# Antibody recognition of a DUF5615 domain-containing protein

The target, a bacterial DUF5615 domain-containing protein: MKILFDEDVPWKLFRWFPHHDVQSVVGREWGGVKNGALLQLIEQEGFDVFLTGDKNMSDQQRLSGRPFAVLVLSAINWPVIRPHVSKRVAAIESSGPGTVTVVECGEFQKRRR

The starting Fv, numbered sequentially along VH and VL: VH: EVQLLESGGGLVQPGGSLRLSCAASGFTFSGDFMSWVRQAPGKGLELVSDILSDDKGTATYYSDSVKDRFTISRDDSKNTLYLQMNSLRAEDTAVYYCTVETDDDDVYWGQGTLVTVSS VL: DIQLTQSPSSLSASVGDRVTITCRASQSSSSSDGGEAHWYQQKPGKAPKLLIYRTSTLQSGVPSRFSGSGSGTDFTLTISSLQPEDFATYYCQHIGSGHGTFGGGTKVEIK

A model of the two together, with the target as the first chain:
Amino acid sequence: MKILFDEDVPWKLFRWFPHHDVQSVVGREWGGVKNGALLQLIEQEGFDVFLTGDKNMSDQQRLSGRPFAVLVLSAINWPVIRPHVSKRVAAIESSGPGTVTVVECGEFQKRRR
Amino acid sequence: EVQLLESGGGLVQPGGSLRLSCAASGFTFSGDFMSWVRQAPGKGLELVSDILSDDKGTATYYSDSVKDRFTISRDDSKNTLYLQMNSLRAEDTAVYYCTVETDDDDVYWGQGTLVTVSS
Amino acid sequence: DIQLTQSPSSLSASVGDRVTITCRASQSSSSSDGGEAHWYQQKPGKAPKLLIYRTSTLQSGVPSRFSGSGSGTDFTLTISSLQPEDFATYYCQHIGSGHGTFGGGTKVEIK
Repeated sequence: MKILFDEDVPWKLFRWFPHHDVQSVVGREWGGVKNGALLQLIEQEGFDVFLTGDKNMSDQQRLSGRPFAVLVLSAINWPVIRPHVSKRVAAIESSGPGTVTVVECGEFQKRRR
Repeated sequence: EVQLLESGGGLVQPGGSLRLSCAASGFTFSGDFMSWVRQAPGKGLELVSDILSDDKGTATYYSDSVKDRFTISRDDSKNTLYLQMNSLRAEDTAVYYCTVETDDDDVYWGQGTLVTVSS
Repeated sequence: DIQLTQSPSSLSASVGDRVTITCRASQSSSSSDGGEAHWYQQKPGKAPKLLIYRTSTLQSGVPSRFSGSGSGTDFTLTISSLQPEDFATYYCQHIGSGHGTFGGGTKVEIK
């Protein structure tokens, strides 16, 4: 699959996809591109999956029917994600075009701000 | 204080097998990123294999030069990383290092163990 | 998959010189897979020592004359004022969705 990671996705997650074409918003120099324009770029460049921590991307009514899947991580803190990364990889690999899915990151510790 | 100690190197004939071990002290294996890296005499560093683990599964990588001949594994109860090397060739002659990158972004290297594949 | 071209392969410089080493990842089919690199110093007969974690983070105990920069496919290690103890070979390692592929190394000799 051709997968795009948003700016807020932990970079260590990249290591778990050795058999996919994984690219990032930062690596494409698409940082700061607004969501509407970003979605057009994702479509134009033929990505299969867009992975993000941006909760605004969970709106199925706005995002459904696109030629790529949108997966929204419920957490972006690496220690929270790490214990069950293999399950998140499986969820990404099983995603289909036109879907919007929140990927639950398991049990959360109390958030620290 | 973290230490990594490789062992199991030595002289072996082509087609032979060796098992390398990397014993860790000063930390316990947990979602760490671990690798074997080799350096042939007078040459640069070459990645051999990676292993990543979480609570439910593992992911492994092998360079094309060793794929299907080498197997990386870890035993967390023994705090040890392994490399099983089969069908050894002269070009596998190198110093083999184990490396660990922790969740705290620390990177550790062992001292290396020499593997010599020669008739 | 990712190939790293490290330049120069060797250099000779005087104490006090500014030294720059570059590392370029192949961009071809797999654009900028996370865009990060580690930098290592290796002295003869020793294991490599990490200098720069993840492109620009200086490791504890590493002198401030070492710095790293770059992103995507282009990475740079700089030694701002070369010291006699900096005689070594330096390696970059790409870190990202590919694997920890190493550059070919740069041998730094002190005149």

Every structure and outcome here comes from computational prediction, not from measurement.

## 1. VL I95->L and VL G96->A

With VL I95->L and VL G96->A, computed binding is essentially unchanged. Leucine rests against target W11 as isoleucine did, while alanine loses glycine's glancing contact with target F14 and R15. The starting design remains the parent.

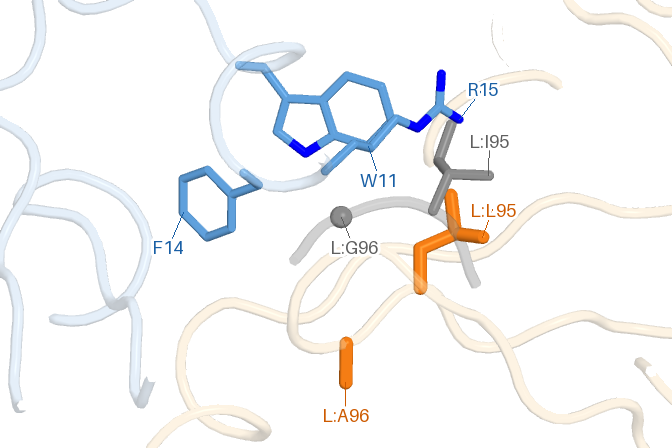
VL I95->L and VL G96->A with target W11, F14 and R15, showing old side chains in gray, new ones in orange and target residues in blue. Throughout, dashed lines are the polar contacts of just the one model drawn; the text counts only contacts that most of the models share.

## 2. VL S29->N and VL R54->F

The variant carrying VL S29->N and VL R54->F is expected to be a weaker binder and is dropped. In the parent, the serine grazes target D21 and the arginine lies against target W11. Losing a cation's attraction to that ring could matter, but the variant cannot be placed reliably, so the cause is uncertain.

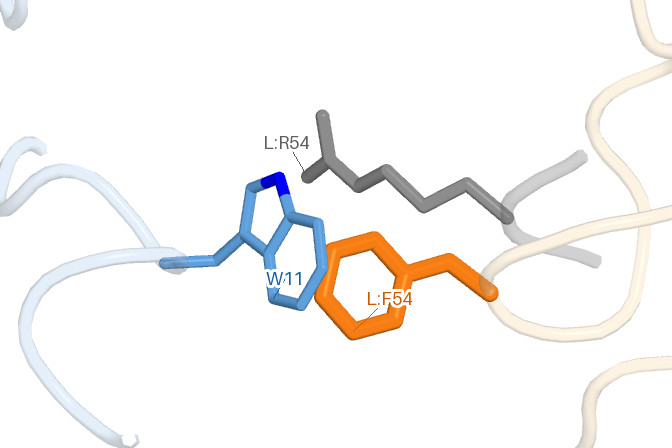
VL R54->F with target W11, the variant overlaid on the parent's pose.

## 3. VH S53->F and VH D54->K

Computed binding goes down with VH S53->F and VH D54->K. The parent's serine only brushes target W16, but its aspartate nestles against target W16 and P83, hydrogen bonding to the target's V85 and S86 backbone and S86 side chain. Lysine cannot accept hydrogen bonds as a carboxylate does, a plausible cost, although the variant's placement is unresolved. The parent stays.

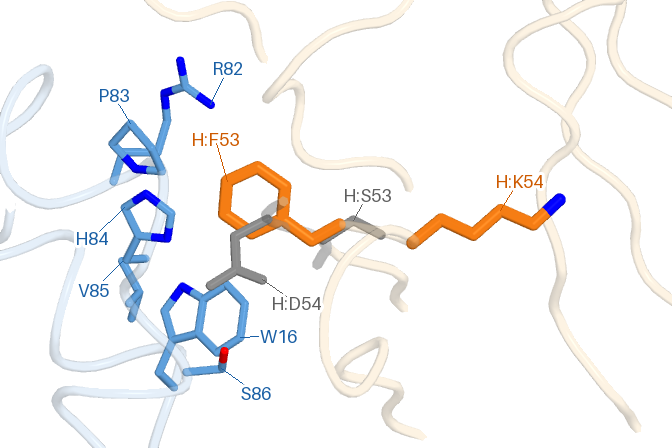
VH S53->F and VH D54->K overlaid on the parent's pose, with target W16, P83, V85 and S86.

## 4. VH S30->D and VL I95->L

Combining VH S30->D with VL I95->L is expected to give a stronger binder. Where serine hardly reached target R82, VH D30 forms a backbone hydrogen bond to it, as do VH G31 and S53. VH D55 gains a hydrogen bond to target H84, and VL L95 keeps the contact with target W11. An acid probably suits the surroundings of that target arginine, though neither mutation is tested alone. This variant becomes the parent.

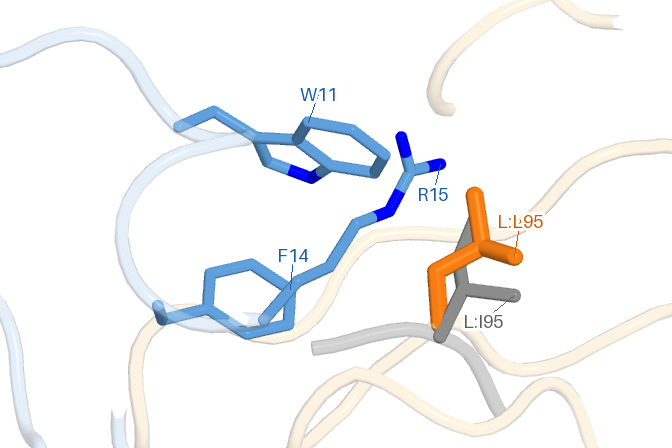
VL I95->L with target W11, F14 and R15.

## 5. VH K56->Q and VL S32->L

After VH K56->Q and VL S32->L, computed binding goes down. Glutamine lies against target H84 and K87 where lysine met target S86, and leucine loses serine's faint contact with target Q23. The backbone bonds from VH G31 and S53 to target R82 also disappear, which may contribute to the decline. Neither mutation is kept.

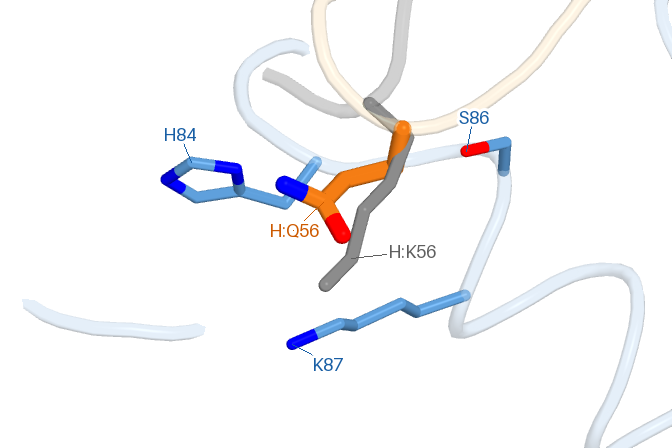
VH K56->Q with target H84, S86 and K87.

## 6. VH D54->L and VL S31->K

VH D54->L with VL S31->K is expected to make a far weaker binder. Leucine meets target W16 and P18 but replaces none of aspartate's hydrogen bonds, while lysine forfeits serine's bond to target Q23. The antibody shifts, losing backbone bonds to target R82 and P83. The original polar contacts seem to hold it in register, and the parent is retained.

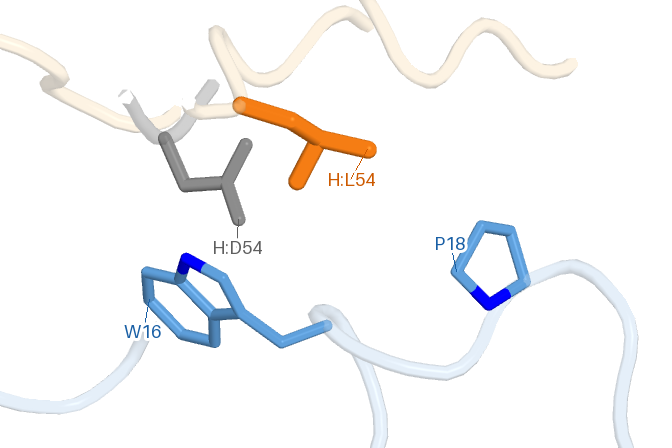
VH D54->L with target W16 and P18, the parent overlaid on the new pose.

## 7. VH L52->W and VH G57->T

Computed binding goes up with VH L52->W and VH G57->T. Tryptophan covers target R15 and W16 as leucine did, but offers a broad ring suited to cationic and aromatic neighbors. Threonine reaches target W16, whereas glycine had no lasting contact. Fuller packing here may explain the gain, although VH G31 loses its bond to target R82. Both mutations pass into the parent.

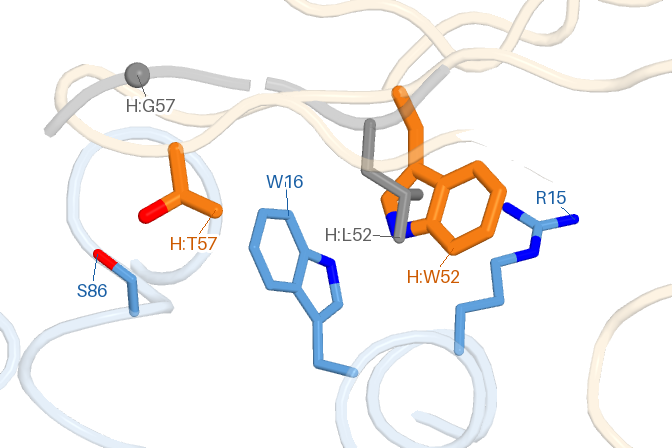
VH L52->W and VH G57->T with target R15, W16 and S86.

## 8. VL R54->K and VL G98->F

VL R54->K and VL G98->F leave computed binding about level. Lysine preserves a cation against target W11, and phenylalanine trades glycine's slight contact with target R15 for packing against target P18. A salt bridge also appears between VH D32 and target R111. The contacts do not explain why these additions bring no gain, and the parent stands.

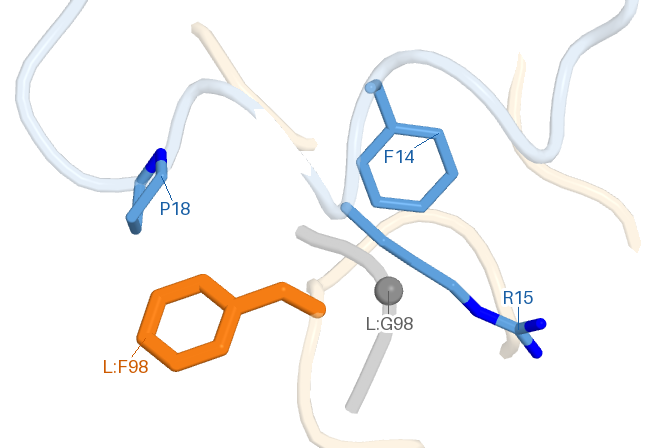
VL G98->F with target F14, R15 and P18.

## 9. VL S32->G and VL L95->G

With VL S32->G and VL L95->G, computed binding holds steady. VL G32 forms a hydrogen bond between its backbone and that of target V22, which serine only skimmed. Removing the leucine gives up most of its contact with target W11. The effects may cancel, or both may be small. Neither mutation is adopted.

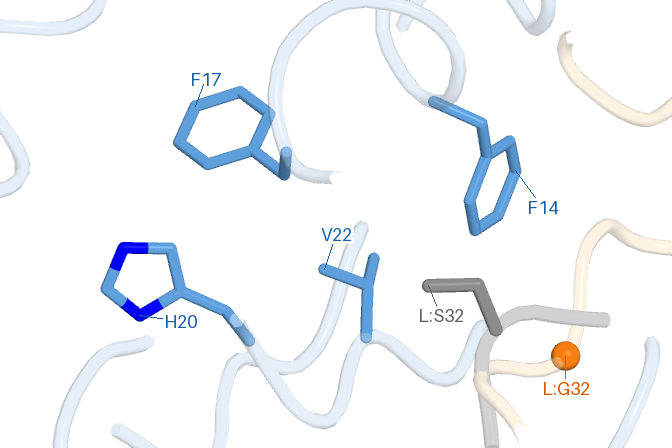
VL S32->G with target F14, F17, H20 and V22.

## 10. VH D54->F and VH K56->N

The variant with VH D54->F and VH K56->N is expected to be a much weaker binder and is discarded. The parent's lysine scarcely meets target S86, whereas its aspartate fits against target W16 and P83 through S86. Phenylalanine cannot reproduce the carboxylate's hydrogen bonds, making it the likelier cause, but no dependable model of the complex emerges.

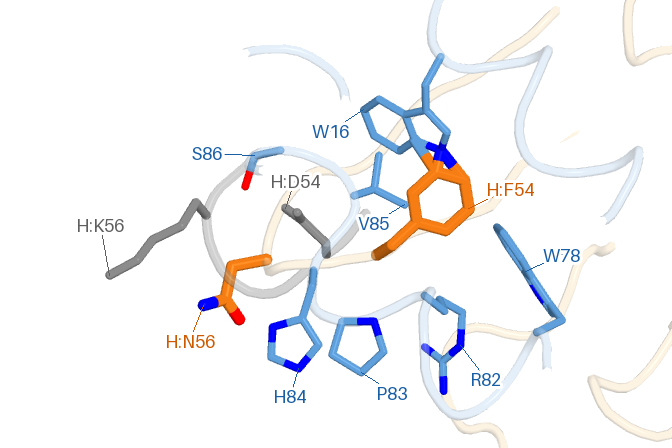
VH D54->F and VH K56->N with target W16 and P83 through S86.

## 11. VH D54->H and VH D105->Q

Computed binding goes down sharply with VH D54->H and VH D105->Q. Two acids are removed, the first hydrogen bonded to target V85 and S86, the second paired with target K12. Either loss could matter, and the variant's position is too uncertain to tell. The parent is unchanged.

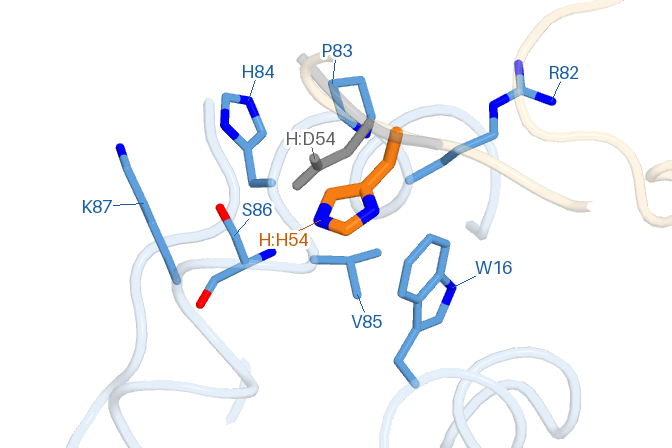
VH D54->H with target W16, P83, V85 and S86.

## 12. VH K56->Y and VL E36->D

Together, VH K56->Y and VL E36->D are expected to yield a stronger binder. In place of lysine's marginal contact with target S86, tyrosine lies against target H84 and K87 and hydrogen bonds to the histidine. Glutamine in variant 5 reached the same pair without that bond, so the ring and hydroxyl may fit better.

VH D55 exchanges its contacts with target H84 for a salt bridge to target R111, and VL G98 gains a backbone bond to target R15. Neither acid at VL 36 steadily touches the target, though an indirect effect is possible. This variant is the new parent.

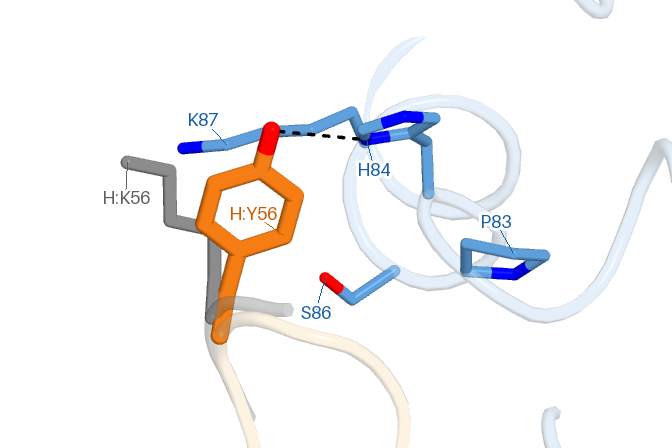
VH K56->Y with target P83, H84, S86 and K87.

## 13. VH D30->Y and VH D103->I

With VH D30->Y and VH D103->I, computed binding goes down steeply. In the parent, both aspartates form salt bridges with target R82, and VH D30 also pairs with target R111. Tyrosine merely grazes target R82. Isoleucine still sits against target W78, P79 and R82, but without the salt bridge or the hydrogen bond to W78. Packing apparently cannot replace charge pairing here, and the parent is kept.

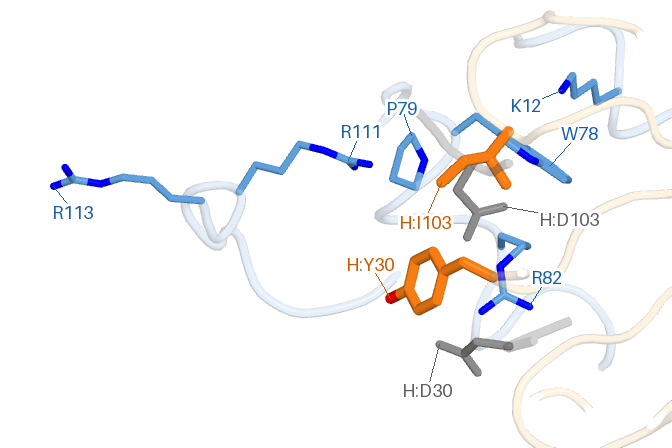
VH D30->Y and VH D103->I with target W78, P79, R82 and R111.

## 14. VL D36->E and VL G96->A

VL D36->E and VL G96->A make little difference to computed binding. Neither new residue holds a steady target contact, and of the old pair only glycine brushed target F14. VL G98 loses its bond to target R15 at no evident net cost. The parent stays.

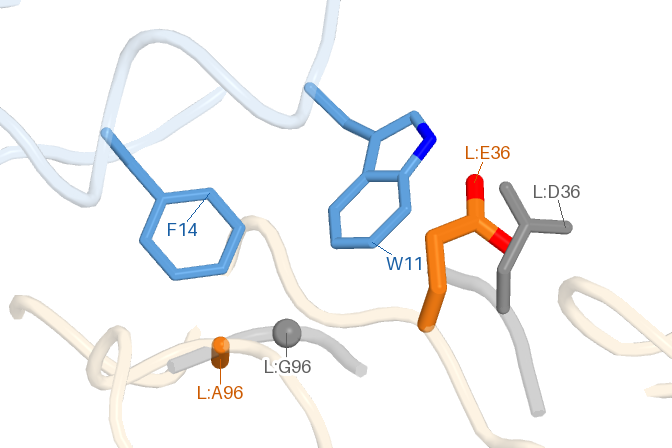
VL D36->E and VL G96->A with target W11 and F14.

## What the target asks of a binder

Variant 12 is the best overall and is expected to be a far stronger binder than the starting design. It carries VH S30->D, L52->W, K56->Y and G57->T, with VL E36->D and I95->L.

Its sequence: VH: EVQLLESGGGLVQPGGSLRLSCAASGFTFDGDFMSWVRQAPGKGLELVSDIWSDDYTTATYYSDSVKDRFTISRDDSKNTLYLQMNSLRAEDTAVYYCTVETDDDDVYWGQGTLVTVSS VL: DIQLTQSPSSLSASVGDRVTITCRASQSSSSSDGGDAHWYQQKPGKAPKLLIYRTSTLQSGVPSRFSGSGSGTDFTLTISSLQPEDFATYYCQHLGSGHGTFGGGTKVEIK

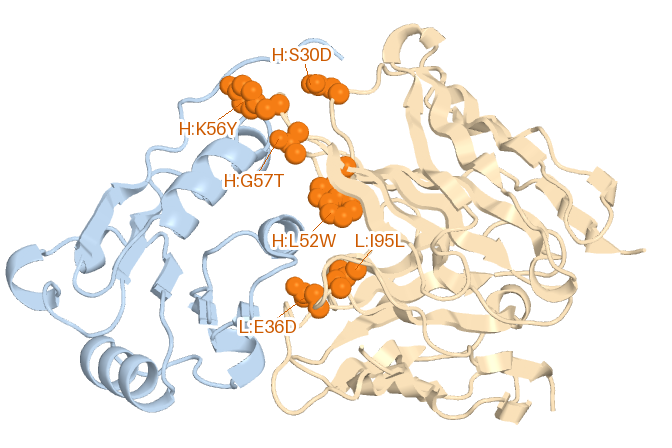
The final complex, with the target in pale blue, the binder in pale orange and side chains that differ from the start as orange spheres.

The predictions favor acids facing the target's basic residues: VH D30 and D103 at target R82, VH D30 and D55 at target R111, VH D32 at target R113, and VH E101 and D105 at target K12. They also favor aspartate at VH 54, hydrogen bonded to target V85 and S86. Computed binding goes down in every variant that replaces it, whether with lysine, leucine, phenylalanine or histidine.

Around these polar contacts, the favored design places aromatic rings at VH 52, against target R15 and W16, and at VH 56, against target H84 and K87, with threonine at VH 57 beside target W16. VL appears more tolerant, particularly at positions 36, 95, 96 and 98, although a cation at VL 54 seems preferable next to target W11.

Because the mutations come in pairs, these individual preferences remain inferences. What the predictions most clearly disfavor is trading the VH interface aspartates for hydrophobic, aromatic or positively charged side chains.